The target is a transcriptional repressor of the CopY family from Catenulispora, possibly represented here by a single domain. Its site combines helical surface, which presents acidic side chains, with a strand and loops carrying lysine and hydrophobic residues. The binder is a nanobody, numbered sequentially along its chain. All structures and outcomes are computed predictions, and nothing has been measured.

Target sequence: MATGRRPSGALEQEVLATLWAAGRPLTPATVQEQVGGDLAYTTVKTILDRLHEKKMLTRVREGKAYAYTPVVEQADLAAEAMRAALEGSIDRPAVLSKFLGEISPDDAAVIRELLGDSP

Starting nanobody: DVQLVESGGGLVQAGGSLGLSCAASGTTLSLKPVGWYRQAPGKQREMVATSRSSGSTNYADSAKGRFTISRDNAKNTVYLQMNSLKPEDTAVYYCNYLHLRGFGGYQEYWGQGTQVTVSS

Folding the sequences together gives this model.
């Protein structure tokens, strides 16, 4: 893309990442500042309001504006993407085998702990 | 099929307390973002409290210090403890859970609601 427009949904991900990193509610002005680039205030506010309408964010009054904070965490989106990839597979055992064959020792330890002695 | 069933509503005098429950079936809530919302007559539904999948919480300003959201993973149930109730807390209370779908989609699941009435 010669003009440099973000892929579909990429800006929403940058806004969410900004909110996750902040650890506190942010106004559209603060999100605009932290995402950077040539983003218009109204573009950022539209994205925040859309995510709020979807219940992915909550908001509180902060003076004249709303401050937004995520309900959905990065781990939620990442886990859903993993689940969707598996659910769309023809051969789930093969996908699981390839995934587990490439995970780090640290991640393997986490998986073992979470599965424990469960049946 | 996912079902959410709220209970624990009723009539209470101002200053009193109520505990609401939201029992889930067809899904496991322990790793899901969940929330309590309310709708007073003639008003839009508004957030009261949310609990992220990690367990951290967020509250509407009107609820801070008075309401507490919590979970019991063994019972697959989410609670809202409401203390120091005021007449303006009168509303139908709904629990919800947000189901994220692949391809950027999402689905909201809501219970039928439980009425809370706070008399002055």
């Amino acid at each position: 893309m010669a003009t440099g427009r973000r892929p579909s949904g990429a800006l929403e991900q940058e806004v969410l990442a900004t909110l996750w990193a902040a650890g506190r509610p942010l106004t559209p002005a603060t999100v605009q500042e932290q995402v950077g680039g040539d983003l218009a205030y109204t573009t950022v506010k539209t994205i925040l309001d859309r995510l709020h309408e979807k219940k992915m964010l909550t908001r509180v009054r902060e003076g004249k504006a709303y401050a937004y904070t995520p309900v959905v965490e990065q781990a939620d989106l990442a886990a859903e993407a993993m689940r969707a990839a598996l659910e769309g597979s023809i051969d789930r055992p093969a996908v699981l085998s390839k995934f587990l064959g490439e995970i780090s020792p640290d991640d393997a330890a986490v998986i073992r702990e979470l599965l424990g002695d469960s049946p | 099929d996912v079902q959410l069933v709220e209970s624990g509503g009723g009539l209470v005098q101002a200053g009193g307390s109520l505990g609401l429950s939201c029992a889930a079936s067809g899904t496991t809530l322990s790793l899901k973002p969940v929330g309590w919302y309310r709708q007073a007559p003639g008003k839009q539904r508004e957030m009261v409290a949310t609990s992220r999948s990690s367990g951290s919480t967020n509250y509407a300003d009107s609820a801070k210090g008075r309401f507490t959201i919590s979970r019991d993973n063994a019972k697959n149930t989410v609670y809202l403890q409401m203390n120091s109730l005021k007449p303006e807390d009168t509303a139908v209370y709904y629990c919800n859970y947000l189901h994220l779908r692949g391809f950027g989609g999402y689905q909201e699941y809501w219970g039928q609601g439980t009425q809370v009435t706070v008399s002055s």

The starting design is the first running best. Its CDR2 hydrogen-bonds to target Glu73 and Asp76, while CDR3 reaches from Lys54 and Lys55 to Glu80. Mutations are always in the nanobody.

## Variant 1

Proline 33 changes to isoleucine, serine 54 to valine and leucine 98 to phenylalanine. Pro33 grazes target Val71 and Asp76, Ser54 hydrogen-bonds to Glu73, and Leu98 rests on Met56. Predicted binding is greatly reduced, and no reliable pose emerges. Valine lacks the serine hydroxyl, a plausible cost, though the three effects cannot be separated.

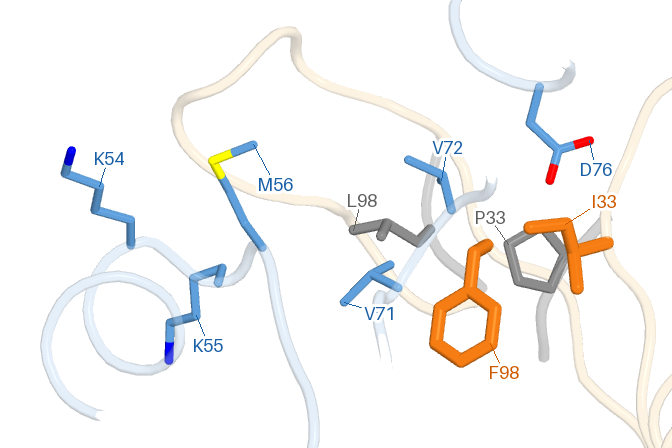
Leucine 98 to phenylalanine and proline 33 to isoleucine near target Met56, Val71 and Asp76, with old side chains gray, new ones orange and target residues blue. These views use one predicted model apiece and draw its polar contacts as dashes; only those that persist from model to model count as bonds in the text.

## Variant 2

The mutations are proline 33 to aspartate, threonine 50 to glutamine and glutamate 108 to aspartate. Pro33 lies beside target Asp76, Thr50 contacts Val71, and Glu108 forms a salt bridge with Lys55. The variant is predicted to bind far more weakly, with its placement uncertain. Asp33 may repel Asp76, and the shorter Asp108 may not reach the lysine.

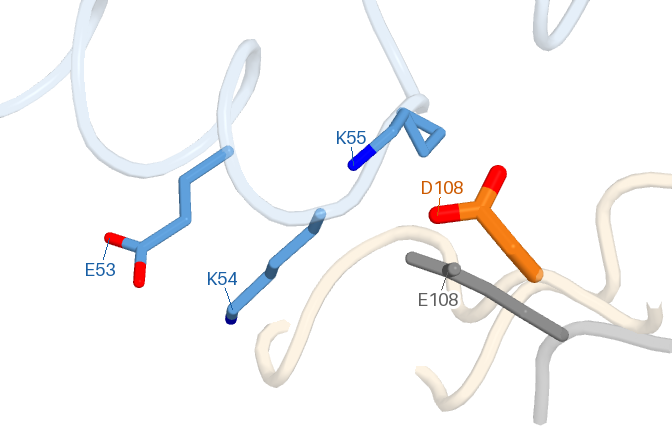
Glutamate 108 to aspartate near target Lys54 and Lys55, overlaid on the earlier pose.

## Variant 3

Arginine 52 becomes glutamate, serine 53 arginine and leucine 100 histidine. Arg52 hydrogen-bonds to target Thr69 and the Pro70 backbone, and Ser53 to Glu73 and Asp76. Leu100 lies against Val72, Asp76, Leu77 and Glu80. Predicted binding is sharply reduced, leaving no dependable complex. Glu52 would put negative charge beside Glu73, and histidine probably suits the leucine's packing site poorly.

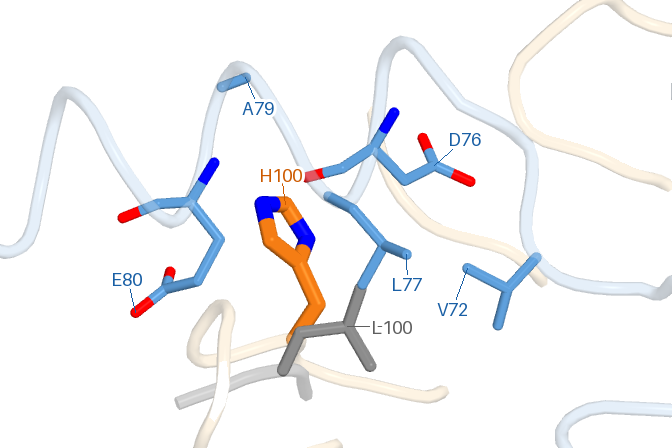
Leucine 100 to histidine among target Val72, Asp76, Leu77 and Glu80, overlaid on the earlier pose.

## Variant 4

Serine 53, which bonds to target Glu73 and Asp76, changes to threonine, and leucine 98, which touches Met56, to tyrosine. The pair is predicted to bind more weakly, and its contacts cannot be assigned. Threonine keeps the hydroxyl, so its extra methyl group or the bulk of the tyrosine may be responsible.

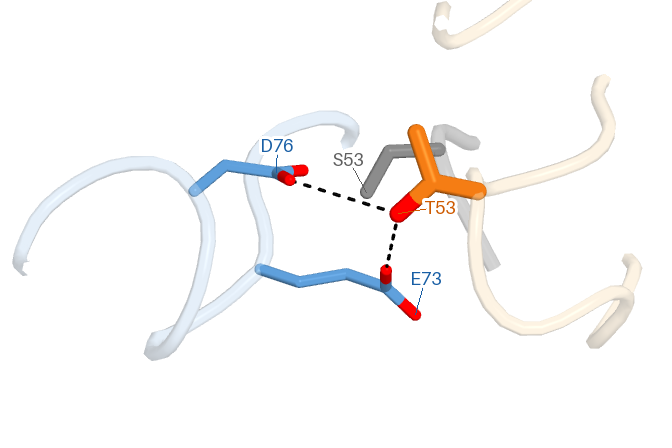
Serine 53 to threonine beside target Glu73 and Asp76.

## Variant 5

Leucine 98 to tyrosine now accompanies arginine 101 to asparagine. Leu98 contacts target Met56, whereas Arg101 only brushes Glu80. Predicted binding is much reduced, with no settled pose. The tyrosine shared with variant 4 is a suspect, but removing positive charge near an acidic helix could also matter.

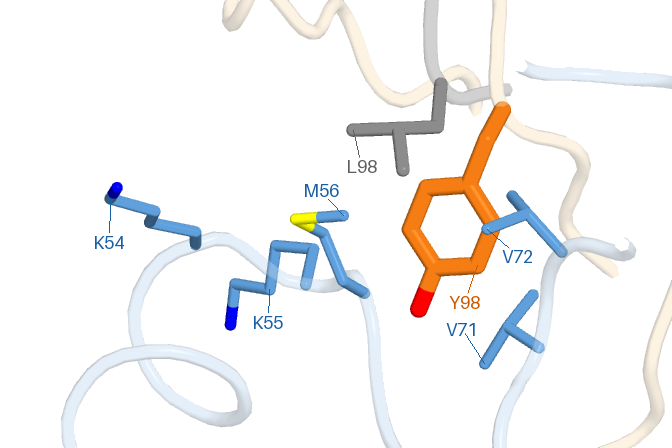
Leucine 98 to tyrosine near target Lys55, Met56 and Val72.

## Variant 6

Serine 53 changes to tyrosine and serine 54 to arginine. Both serines hydrogen-bond to target Glu73, and Ser53 also to Asp76. Much weaker binding is predicted, and the nanobody finds no convincing position. Although arginine complements the acids in charge, large side chains probably prevent the close approach that serines allow.

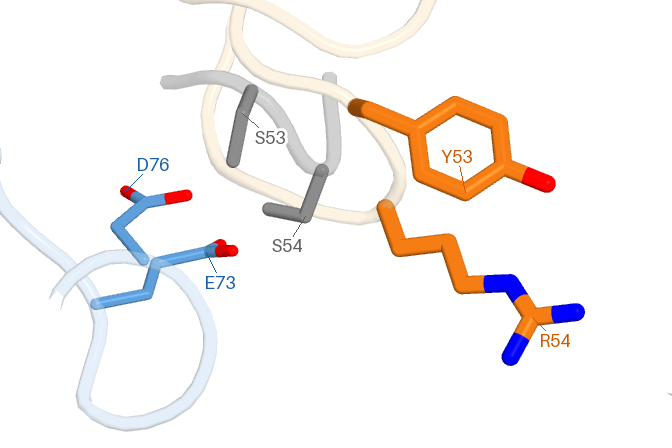
Serine 53 to tyrosine and serine 54 to arginine beside target Glu73 and Asp76.

## Variant 7

Tyrosine replaces arginine 52, and histidine replaces serine 54. Arg52 spans target Thr69, Pro70, Val71 and Glu73, and Ser54 bonds to Glu73. Predicted binding is strongly reduced and the docking is uncertain. The rings can donate hydrogen bonds, but probably not with the original geometry.

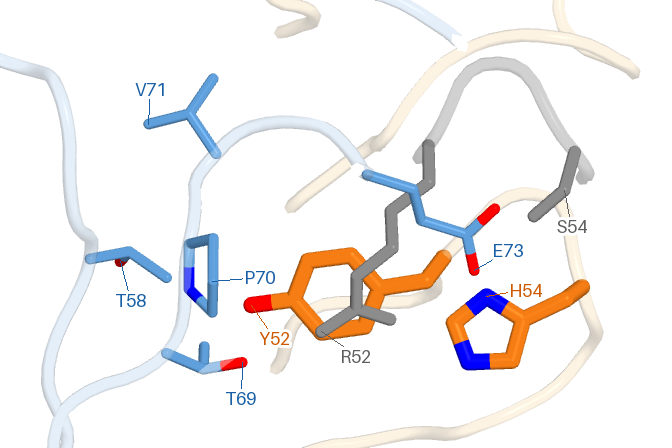
Arginine 52 to tyrosine and serine 54 to histidine near target Thr69, Pro70, Val71 and Glu73.

## Variant 8

This variant takes arginine 52 to glycine, serine 54 to glycine and tyrosine 106 to leucine. The first two engage target Glu73, and Tyr106 leans on Lys54. It is predicted to bind more weakly, without a trustworthy pose. Glycine cannot crowd the site, so lost side-chain contacts or a looser CDR2 are likelier causes, alongside the missing aromatic ring.

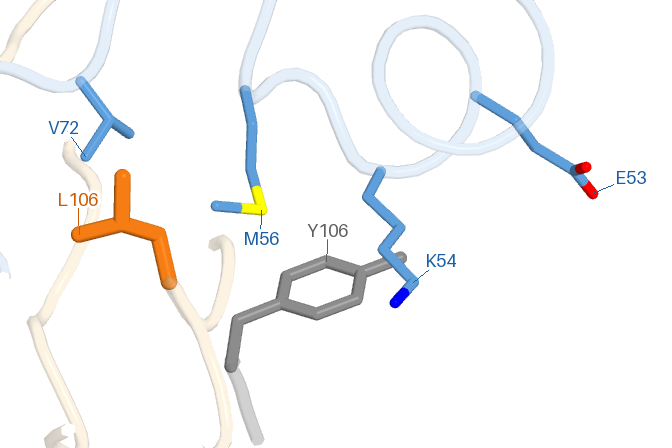
Tyrosine 106 to leucine near target Lys54, Met56 and Val72, overlaid on the earlier pose.

## Variant 9

The sole mutation is serine 30 to arginine, at a CDR1 position with no consistent target contact. Predicted binding is essentially unchanged, and the starting design remains the running best. Arg30 also finds no lasting partner, which probably explains the neutral result. Elsewhere, Glu108 stops packing against target Lys55.

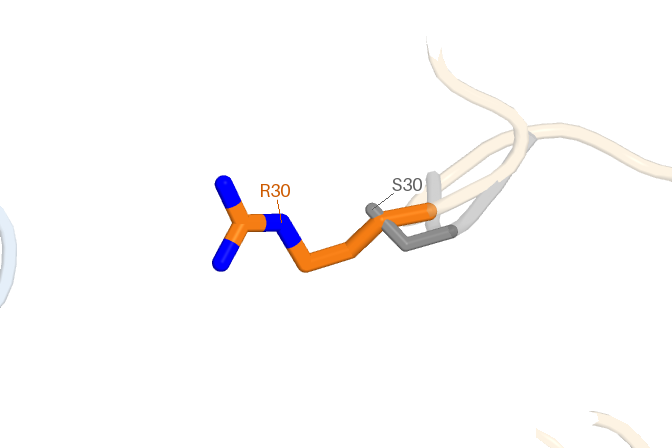
Serine 30 to arginine, with no target residue close enough to draw.

## Variant 10

Tyrosine 59 becomes arginine, leucine 98 valine and tyrosine 106 histidine. Tyr59 skims target Val60, while Leu98 and Tyr106 contact Met56 and Lys54, respectively. Predicted binding is reduced, and no well-defined complex forms. The smaller CDR3 side chains may cover this patch less well, but Arg59 could also contribute.

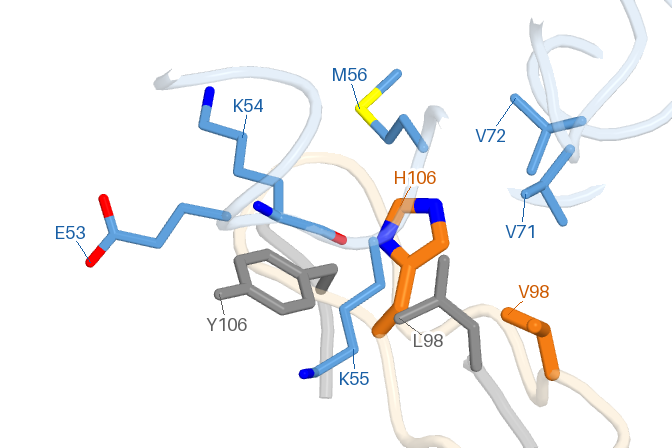
Leucine 98 to valine and tyrosine 106 to histidine near target Lys54, Lys55 and Met56.

## Variant 11

Leucine 98, which rests on target Met56, changes to proline. Predicted binding is improved, and this variant becomes the running best. Pro98 contacts Lys55 and Val72 as well as Met56. Nanobody Pro33 gains packing on Asp76 and Asn96 on Lys55, Leu100 trades Val72 for Met56, and Glu108 loses its packing on Lys55. The compact, rigid ring may reshape CDR3 to sit more closely on this surface.

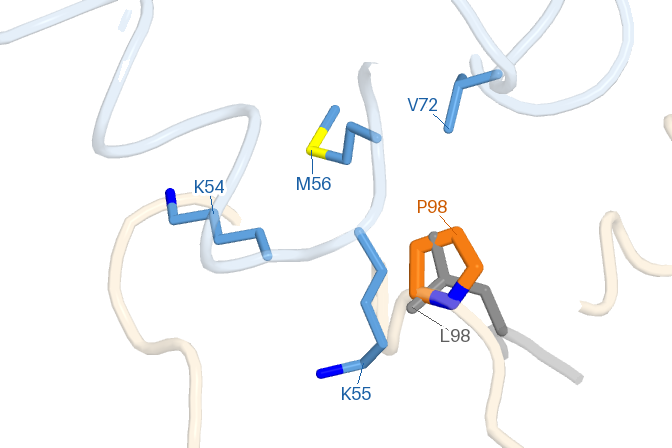
Leucine 98 to proline beside target Lys55, Met56 and Val72.

## Variant 12

On the Pro98 background, serine 54 changes to tyrosine and arginine 101 to tryptophan. Ser54 bonds to target Glu73, and Arg101 here forms a salt bridge with Glu87 while lying near the like-charged Arg83. The variant is predicted to bind far more weakly and cannot be placed reliably. Losing the serine bond and the salt bridge may outweigh any relief from repulsion.

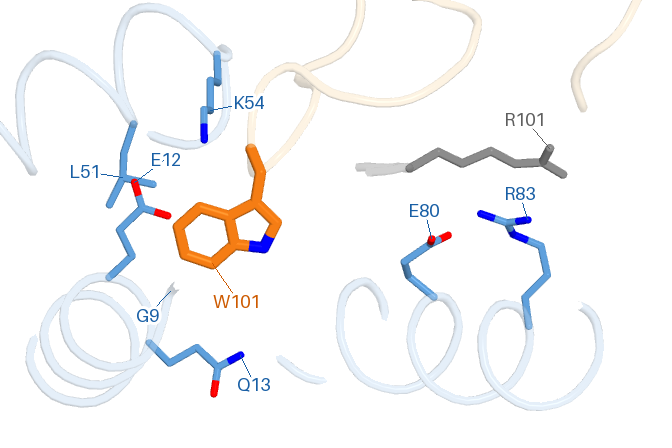
Arginine 101 to tryptophan near target Glu80 and Arg83, overlaid on the earlier pose.

## Variant 13

Proline 98 changes to leucine, phenylalanine 103 to asparagine and glycine 104 to glutamate. Pro98 contacts target Lys55, Met56 and Val72, whereas Phe103 and Gly104 merely graze Gly9 and Lys54, respectively. This combination is predicted to bind more tightly and is adopted as the running best.

The pose shifts. The Asn103 backbone hydrogen-bonds to Lys54, and Tyr106 gains a backbone-to-backbone bond with that lysine and packing on Met56 and Val71. Leu98 only brushes Lys55 and Val71, and Glu104 remains marginal at Lys54. Nanobody Pro33, Tyr37 and Met47 lose their packing on Asp76, Lys55 and Thr58, respectively. Since Leu98 simply restores the starting residue, the mutations at 103 and 104 probably drive the gain by rearranging CDR3, though neither is isolated.

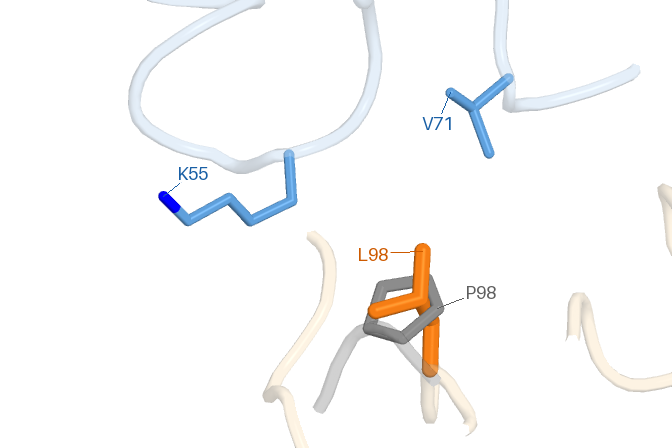
Proline 98 to leucine near target Lys55 and Val71, with the old binder overlaid on the new pose.

## Variant 14

Serine 30, still without a stable target contact, changes to arginine on this background. Predicted binding is about the same, so the mutation is not kept. Arg30 just reaches target Leu114, apparently too lightly to matter.

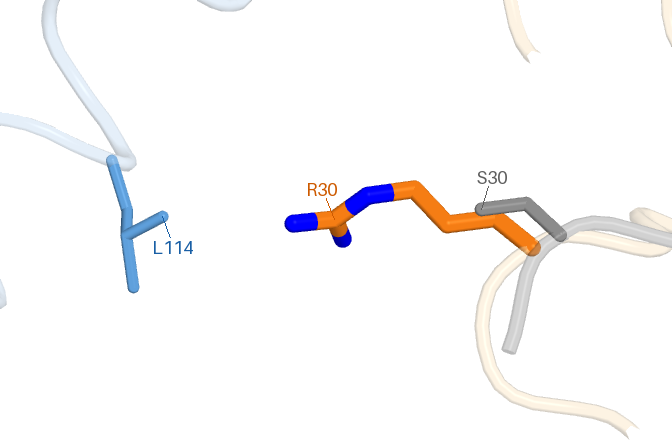
Serine 30 to arginine near target Leu114.

## Variant 15

Proline 33, now packed against target Val71, becomes phenylalanine, and serine 54, bonded to Glu73, becomes asparagine. A large reduction in binding is predicted, with no credible pose. Phenylalanine may crowd Val71 or alter the loop, and asparagine, though polar, may not reproduce the serine's short bond.

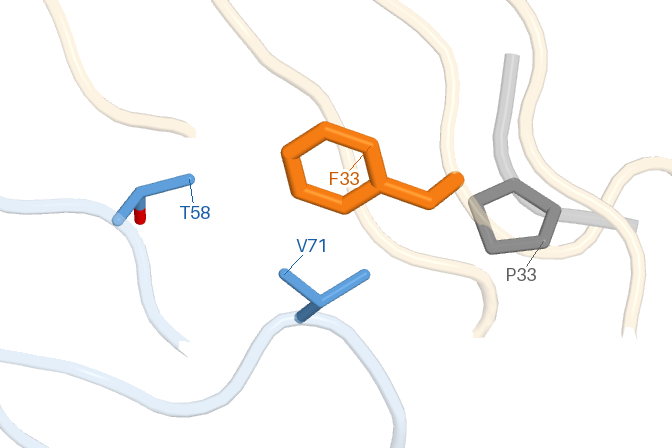
Proline 33 to phenylalanine near target Thr58 and Val71.

## Variant 16

Serine 30 to arginine is combined with leucine 31 to glycine. Neither original residue touches the target consistently. Predicted binding is improved, and the variant becomes the running best. Arg30 lightly touches target Leu114, Asp117 and Ser118, and Gly31 grazes Asp76. Arg30 alone is neutral in variant 14, which points to Gly31, acting alone or with the arginine. Such faint contacts do not explain the gain, though glycine may let CDR1 settle differently.

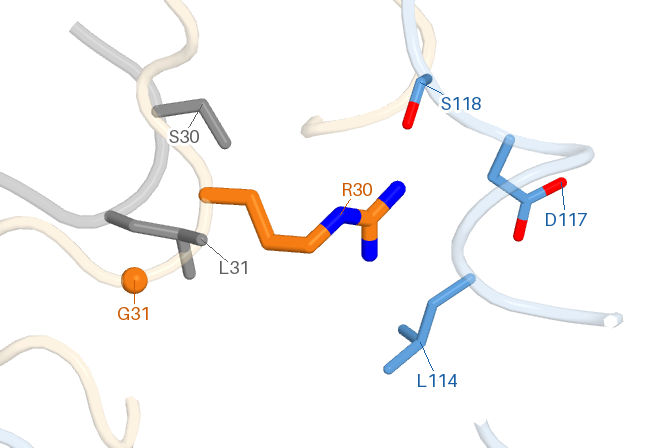
Serine 30 to arginine and leucine 31 to glycine, with target Leu114, Asp117 and Ser118.

## The resulting design

Variant 16 is the best overall, with a confidently modelled interface and greatly improved predicted binding relative to the start. It carries serine 30 to arginine, leucine 31 to glycine, phenylalanine 103 to asparagine and glycine 104 to glutamate.

Final sequence: DVQLVESGGGLVQAGGSLGLSCAASGTTLRGKPVGWYRQAPGKQREMVATSRSSGSTNYADSAKGRFTISRDNAKNTVYLQMNSLKPEDTAVYYCNYLHLRGNEGYQEYWGQGTQVTVSS

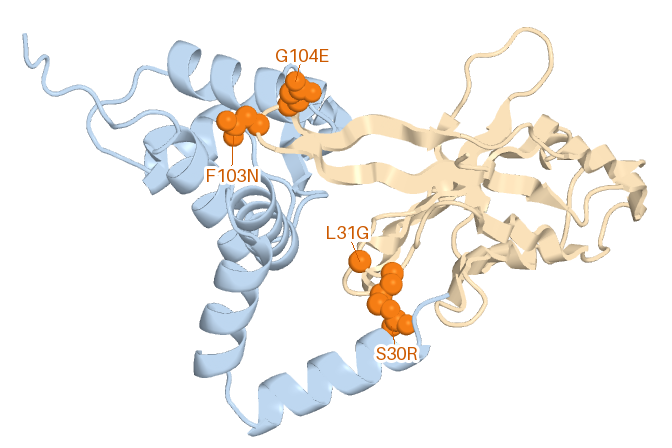
The whole final complex, with the target pale blue, the binder pale orange and side chains that differ from the start as orange spheres.

The predictions favor small hydroxyl side chains at nanobody positions 53 and 54, where both serines bond to target Glu73 and Ser53 also to Asp76. Beside them, the long Arg52 reaches the Pro70 backbone and lies along Glu73, while the compact Pro33 rests on Val71.

In CDR3, they favor aliphatic Leu100 against target Asp76, Leu77 and Glu80, with the Gly102 backbone bonding to Glu80. The backbones of Asn103 and Tyr106 hold Lys54. Tyr106 also covers Lys55, Met56 and Val72 and hydrogen-bonds to Asp76, a role suited to a polar aromatic residue, and Glu108 lies against Lys55. Leucine or proline can serve at 98, depending on the surrounding loop, and glycine is favored at 31 alongside Arg30.

The predictions disfavor replacing Pro33 or residues 52 to 54, and placing an aromatic ring at 98, although each such change appears only in combination with others. The modelled gains come from mutations that leave the CDR2 sequence intact and appear to adjust the neighboring loops.